Scientist: How does a small protein grip an exposed strand whose backbone needs hydrogen-bond partners, and whose surroundings mix acidic and oily side chains? The target is a bacterial DUF600 family protein, and the design is a 63-residue minibinder.

Target: MTPEIQQLQQTIAQGVYDALPDDGWIQAQYSLLTITLFAEEIGHYLPENRKPVYFTIEDEASDAFHELRTKMAALHENGHAWYTATFTLTPDGNFKFDFIYDELPAFEIIPSPDKWADEFRTYPRPELQDLVPQQPKL

Starting binder: HINEYRVIVSPTGNPDEVEVEVRDDDGNVEKARMDREDLKRLIREVREIAKKENIPTRIIKVD

Folding the sequences together gives this model.
């Protein structure tokens, strides 16, 4: 792990922690689904009764999360970028990231074809191009 | 019975400005152009409403 990636991860962790109540939660998760020109972010935490409470993070932490993708792709053996990252934080301050490289992001709002074309121009993945979701038709 | 808020942030051609659309799944839509500080304030307001109603909020960034 490089110092730059470690610093980005700490910035993200601090941003999530700052968005949470002082106590009364047992786990938080923040997810980024993204291609180069289109992203969806959503977060929730679990209080002790396990009924999810939703939250968002500030722009500085969101920007660090997007930069993490760029930095990790630059270090990837094949130059691949992940499409989905899930950050998990517990009250003890321990955190982890889970990255999905080989499944296109499951967006709730399907990006237009030009966004997918730009993604594959930036990060070529010929084996995934046929899996792009179709736009809903009127 | 709202299941989700969506905050869609899009460029305007002015680098200091964004276009923001807040949409719920009942078809209510509000759009505005604002700077980055105003965007931060809007997201916090949507977060507070969504927390009160316990509704997920998705931030969608379009470039």
């Amino acid at each position: 792990m490089t110092p730059e990636i470690q610093q980005l991860q700490q910035t993200i962790a601090q941003g999530v922690y700052d968005a949470l109540p002082d106590d009364g939660w047992i786990q938080a998760q923040y997810s980024l689904l993204t291609i180069t020109l289109f992203a969806e972010e959503i977060g929730h935490y679990l209080p002790e009764n396990r009924k999810p409470v939703y939250f968002t993070i500030e722009d500085e932490a969101s920007d660090a999360f997007h930069e993490l993708r760029t930095k990790m792709a630059a270090l990837h053996e094949n130059g691949h970028a992940w499409y989905t990252a899930t950050f998990t934080l517990t009250p003890d301050g321990n955190f982890k990231f889970d990255f999905i490289y080989d499944e296109l992001p499951a967006f709730e709002i399907i990006p237009s074809p030009d966004k997918w074309a730009d993604e594959f121009r930036t990060y070529p993945r010929p084996e995934l191009q046929d899996l792009v979701p179709q736009q809903p038709k009127l | 019975h709202i299941n989700e808020y969506r905050v869609i942030v899009s460029p305007t051609g002015n680098p200091d400005e964004v276009e923001v659309e807040v949409r719920d799944d009942d078809g209510n839509v509000e759009k505005a152009r604002m700077d980055r500080e105003d965007l931060k304030r809007l997201i916090r307001e949507v977060r507070e409403i969504a927390k009160k109603e316990n509704i997920p909020t998705r931030i969608i960034k379009v470039d």

Colleague: All structures and binding effects here are predicted, and none is measured. The binder's fourth strand and tail pair with the backbone of target L37, A39 and E41, while its helix and first strand add flanking contacts.

Scientist: In the first round, what is the expected effect of D to F at binder position 63?

Colleague: It is expected to enhance binding, and becomes the running best. This terminal residue keeps its backbone bond and packing with target L37, and now also lies against target H66 and makes a backbone hydrogen bond to target K115. Binder K61 gains a salt bridge to target D59. The ring probably covers this patch better than a small carboxylate.

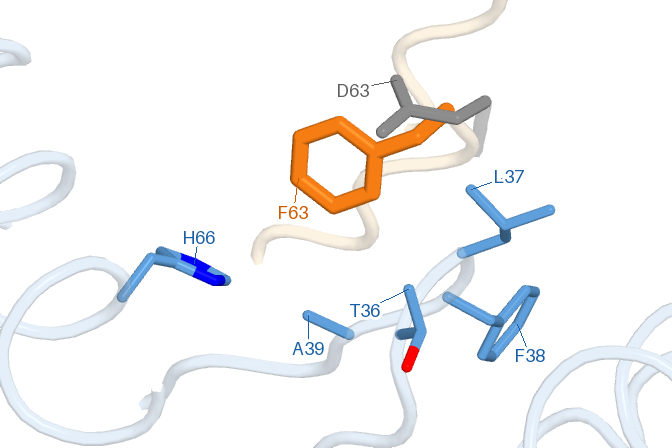
D to F at position 63, with the old side chain gray, the new one orange and target residues, including L37 and H66, blue. Throughout, dashed lines are the polar contacts of just the one model drawn; the text follows the consensus of the predictions, so the two can differ.

Scientist: Would K to I at position 61 be an upgrade?

Colleague: No, a large predicted downgrade. This strand lysine pairs with the backbone of target A39, bridges to target E41 and D59, and hydrogen-bonds to target S62. Isoleucine's side chain can form no polar bonds, which may be why no reliable binding arrangement emerges.

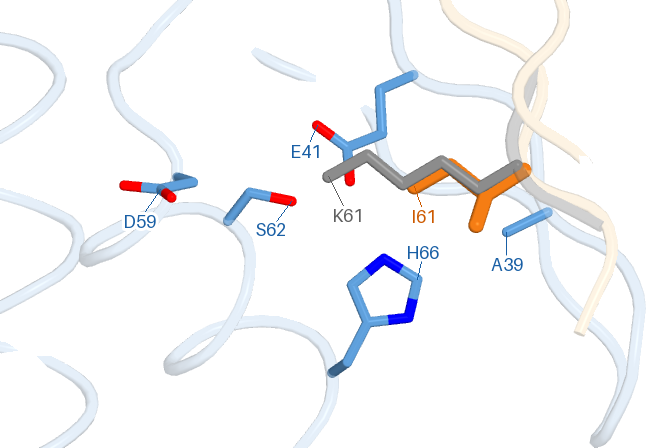
K to I at position 61, near target E41, D59 and S62.

Scientist: Is R to I at position 58 a gain, a loss or neutral?

Colleague: A predicted loss. On the same strand, arginine forms a salt bridge with target E40 and touches target E108. Isoleucine rests against target E40 and I42, but that apparently cannot make up for the missing charge pair.

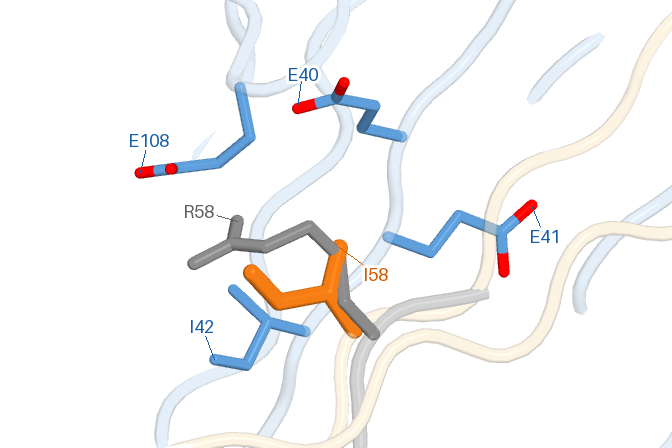
R to I at position 58, near target E40, I42 and E108.

Scientist: What should P to K at position 56 do?

Colleague: It is expected to enhance binding, and is carried forward. Proline touches only target Y54, whereas lysine also reaches target I42. Target E108 gains a salt bridge with binder R58, though it also sits near the like charge of binder E4. Lysine's long, flexible chain may suit this end of the strand better.

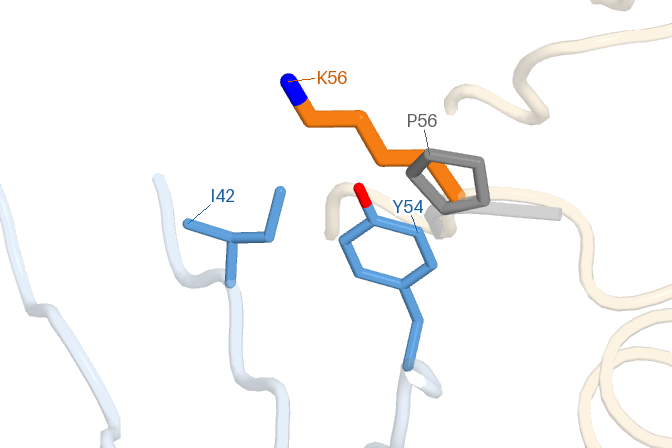
P to K at position 56, beside target I42 and Y54.

Scientist: Suppose the replacement is R to K at position 44. An upgrade?

Colleague: No, more of a wash in the prediction, so arginine stays. The helix loses its salt bridge to target E58 and lysine finds no lasting partner, suggesting that this bridge contributes little.

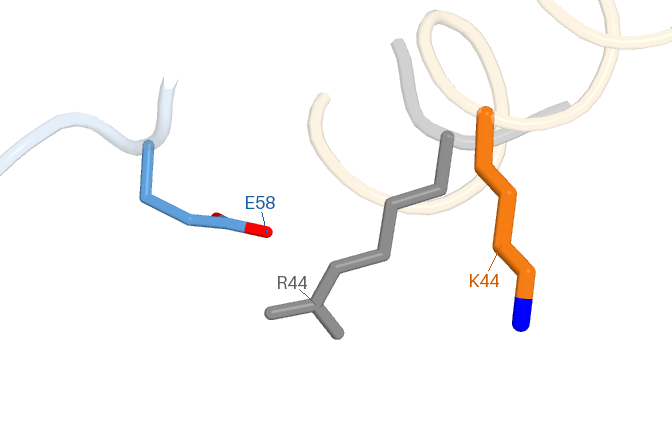
R to K at position 44, with target E58.

Scientist: How would you label I to K at position 60?

Colleague: A large predicted loss. Isoleucine nestles among target F38, E40 and I109. With lysine the binder shifts, and the new residue meets target E41, I57 and D59 instead. Binder I8 loses target I109, and binder F63 loses target K115. The largely oily patch probably cannot accommodate a charge.

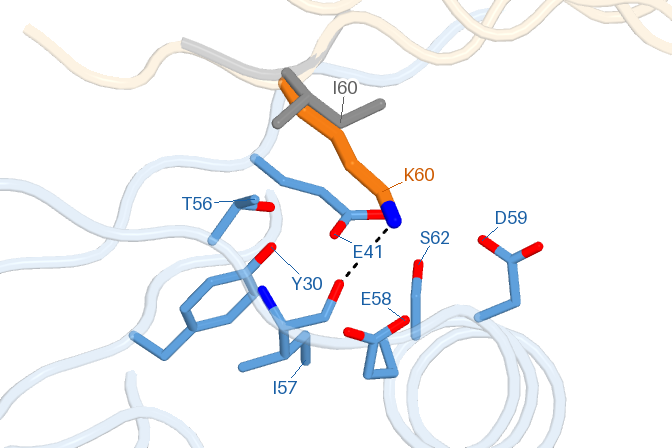
I to K at position 60, with the old binder laid onto the new pose near target E41, I57 and D59.

Scientist: What is the expected effect of F to R at position 63?

Colleague: It is expected to diminish binding greatly. Arginine retains the contacts with target L37 and hydrogen-bonds to target T36 and H66, but the packing against H66 and the bond to target K115 disappear. Binder I8 also leaves target I109. Since aspartate trails phenylalanine too, this spot seems to prefer an uncharged ring.

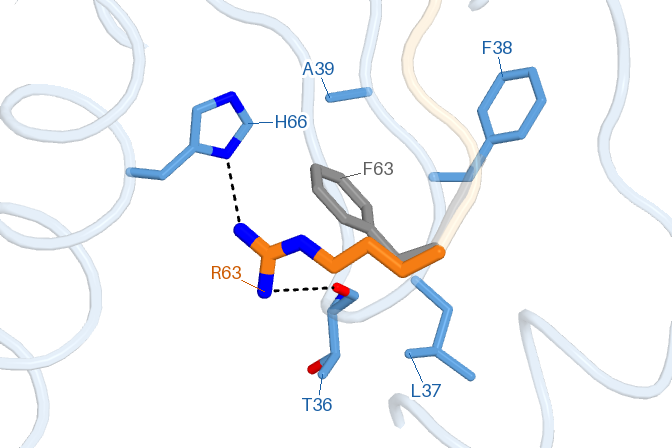
F to R at position 63, near target T36, L37 and H66.

Scientist: Would R to L at position 58, with V to I at position 62, be an upgrade?

Colleague: No, a large computed downgrade. Binder R58 bridges to target E40 and E108, and binder V62 touches target F38. In the variant, binder L58 pairs with target L37 and A39, and binder I62 with target E41, as though the strand has turned around. Neither replacement can be blamed alone.

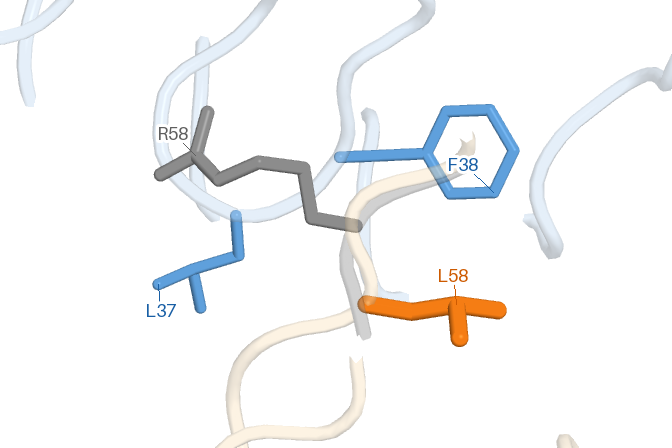
R to L at position 58, with the old binder laid onto the new pose near target L37 and F38.

Scientist: Gain, loss or neutral for E to Q at position 4 plus I to T at position 59?

Colleague: A large predicted loss, with no dependable placement of the binder. Glutamine removes a first-strand negative charge near target E108. Threonine puts a smaller, polar residue where isoleucine pairs with target E41 and leans on target T56. That could unsettle the strand, but the two effects aren't separated.

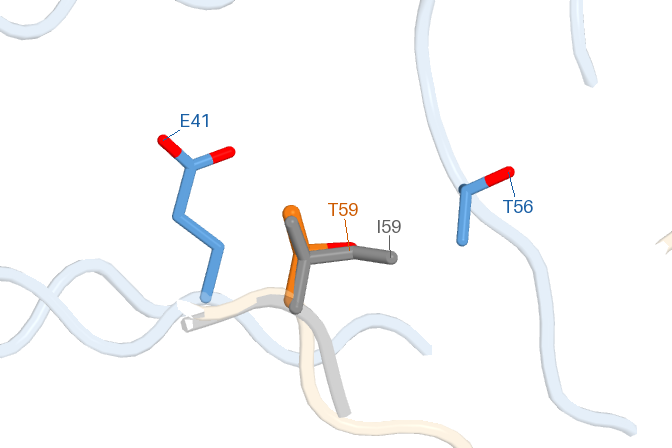
I to T at position 59, beside target E41 and T56.

Scientist: What about T to N at position 57 with R to Y at position 58?

Colleague: They are expected to diminish binding greatly. Threonine touches target T56 and arginine pairs with target E40 and E108, while the variant has no convincing bound position. Losing the charge is a plausible cause, though asparagine also tends to suit strands poorly.

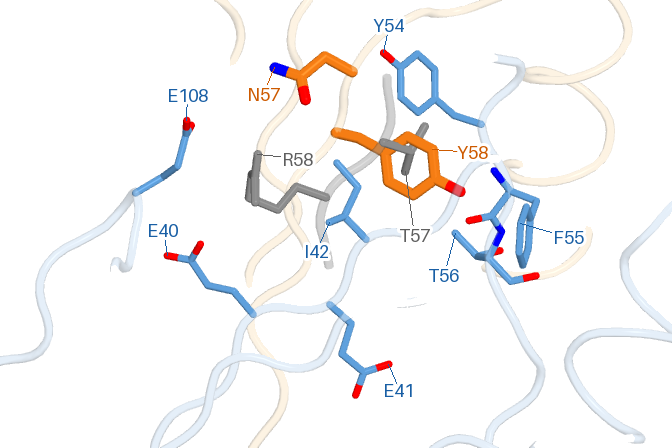
T to N at position 57 and R to Y at position 58, laid onto the earlier pose near target E40, T56 and E108.

Scientist: Is N to F at position 54 an upgrade?

Colleague: No, a predicted wash, and it isn't kept. This loop residue trades a hydrogen bond to the backbone of target P52 for packing against target K51 and V53. The binder's own K51 also meets target V53. These changes may simply cancel.

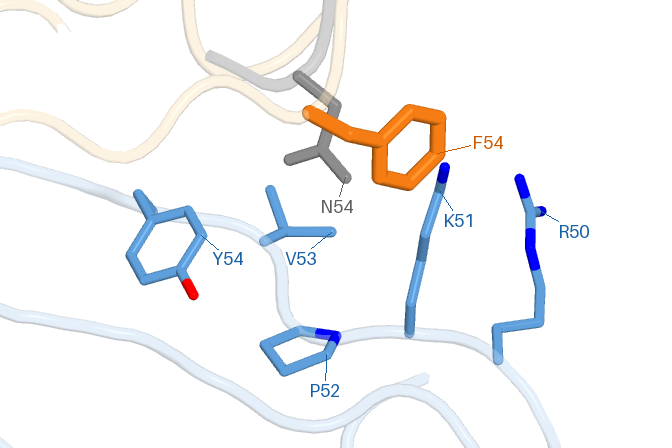
N to F at position 54, near target K51, P52 and V53.

Scientist: How would you label I to A at position 43 with K to I at position 56?

Colleague: Neutral in the prediction, so the running best stands. The helix loses a glancing contact with target T56, and binder position 56 keeps target Y54 but loses target I42. Binder K61 regains its bridge to target D59, perhaps compensating.

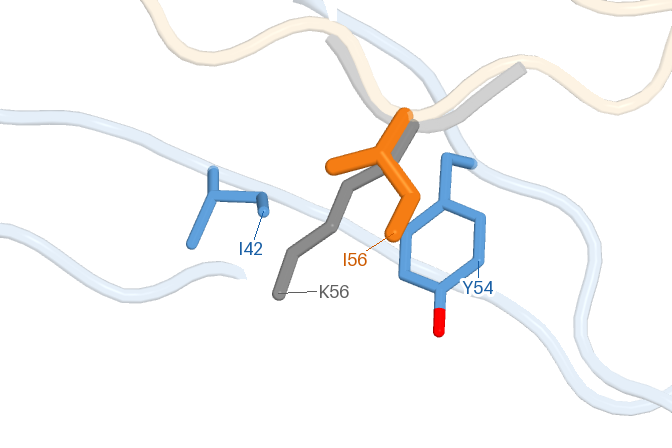
K to I at position 56, beside target I42 and Y54.

Scientist: What is expected from N to V at position 54 with I to W at position 60?

Colleague: Much weaker predicted binding, without a trustworthy pose. Asparagine bonds to target P52, and isoleucine fits against target F38, E40 and I109. Tryptophan may be too bulky there, although this round doesn't isolate it.

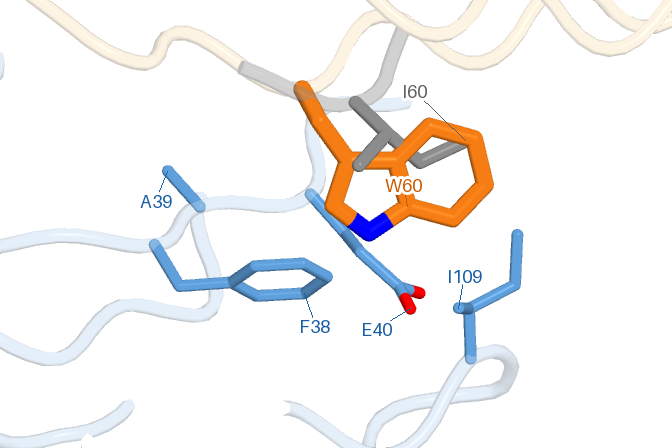
I to W at position 60, laid onto the earlier pose near target F38, E40 and I109.

Scientist: Suppose R to I at position 6 comes with T to L at position 57. An upgrade?

Colleague: Yes, a predicted upgrade, and both join the running best. On the first strand, position 6 exchanges a salt bridge with target E108 for packing against target I109, which binder I8 relinquishes. Leucine keeps threonine's contact with target T56, while binder N54 loses its bond to target P52. Better nonpolar packing may explain it, but the credit belongs to the pair.

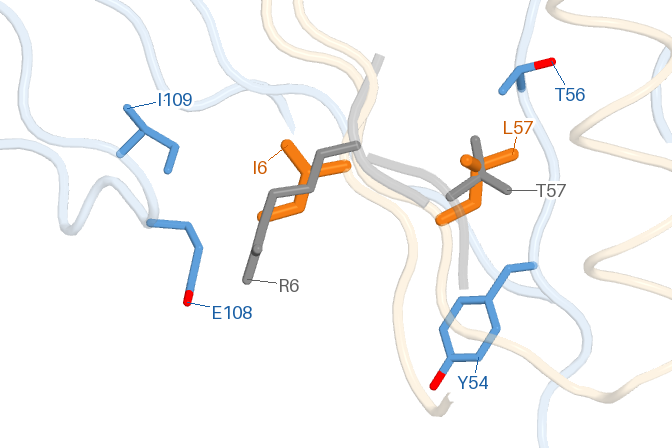
R to I at position 6 and T to L at position 57, near target T56, E108 and I109.

Scientist: Gain, loss or neutral for I to V at position 60?

Colleague: Neutral as computed, so the running best is unchanged. Valine holds target F38 and E40 without reaching target I109, and binder R58 loses its bridge to target E108. Binder R47 picks up target F55. A smaller branched, oily side chain seems sufficient.

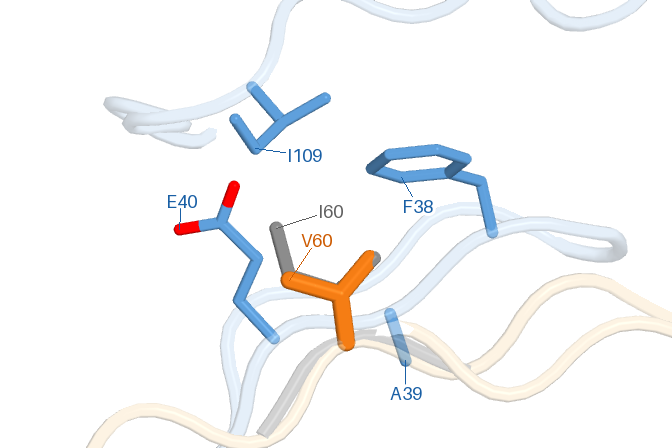
I to V at position 60, near target F38, E40 and I109.

Scientist: What is the expected effect of R to A at position 47 together with I to V at position 60?

Colleague: They are expected to enhance binding, and both are kept. The helix arginine hydrogen-bonds to the backbone of target T56, a residue that alanine only grazes. Valine again contacts target F38 and E40. Since valine alone is neutral, alanine appears to help, at least alongside it. The contacts don't explain why.

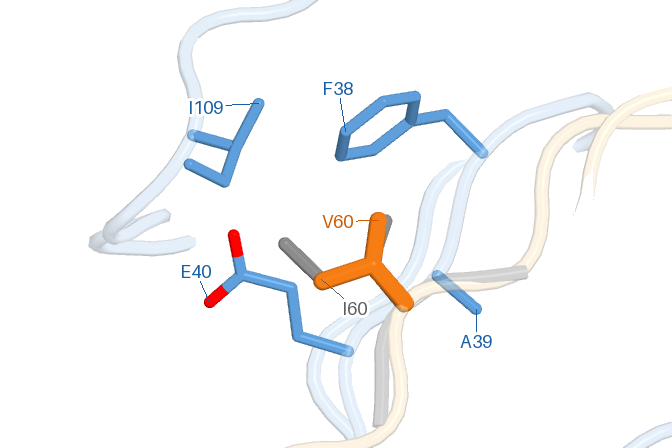
I to V at position 60, with target F38, A39, E40 and I109.

Scientist: Which design is best overall?

Colleague: That one, which is predicted to bind far better than the start. It carries I6, A47, K56, L57, V60 and F63.

Final binder: HINEYIVIVSPTGNPDEVEVEVRDDDGNVEKARMDREDLKRLIREVAEIAKKENIKLRIVKVF

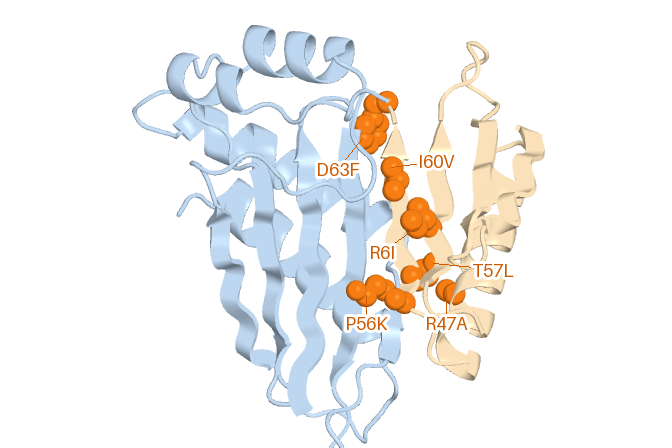
The whole final complex, with the target pale blue, the binder pale orange and side chains that differ from the start as orange spheres.

Scientist: So what does this target want from a binder?

Colleague: The predictions favor backbone pairing from binder positions 59, 61 and 63 to target E41, A39 and L37. They favor positive side chains facing the acids, with binder R58 at target E40 and binder K61 at target E41. Around target F38, they favor modest branched side chains: isoleucine or valine at binder position 60, with valine at 62. An aromatic ring at 63 suits target L37 and H66.

At the edges, they favor binder K56 over proline beside target Y54, binder I6 and L57 together against target I109 and T56, and binder A47 alongside V60. They argue against removing the positive charge at 58 or 61 and against placing a charged side chain at 60 or 63. A bulky ring at 60 and a polar residue at 59 also look risky, though that evidence comes only from paired replacements.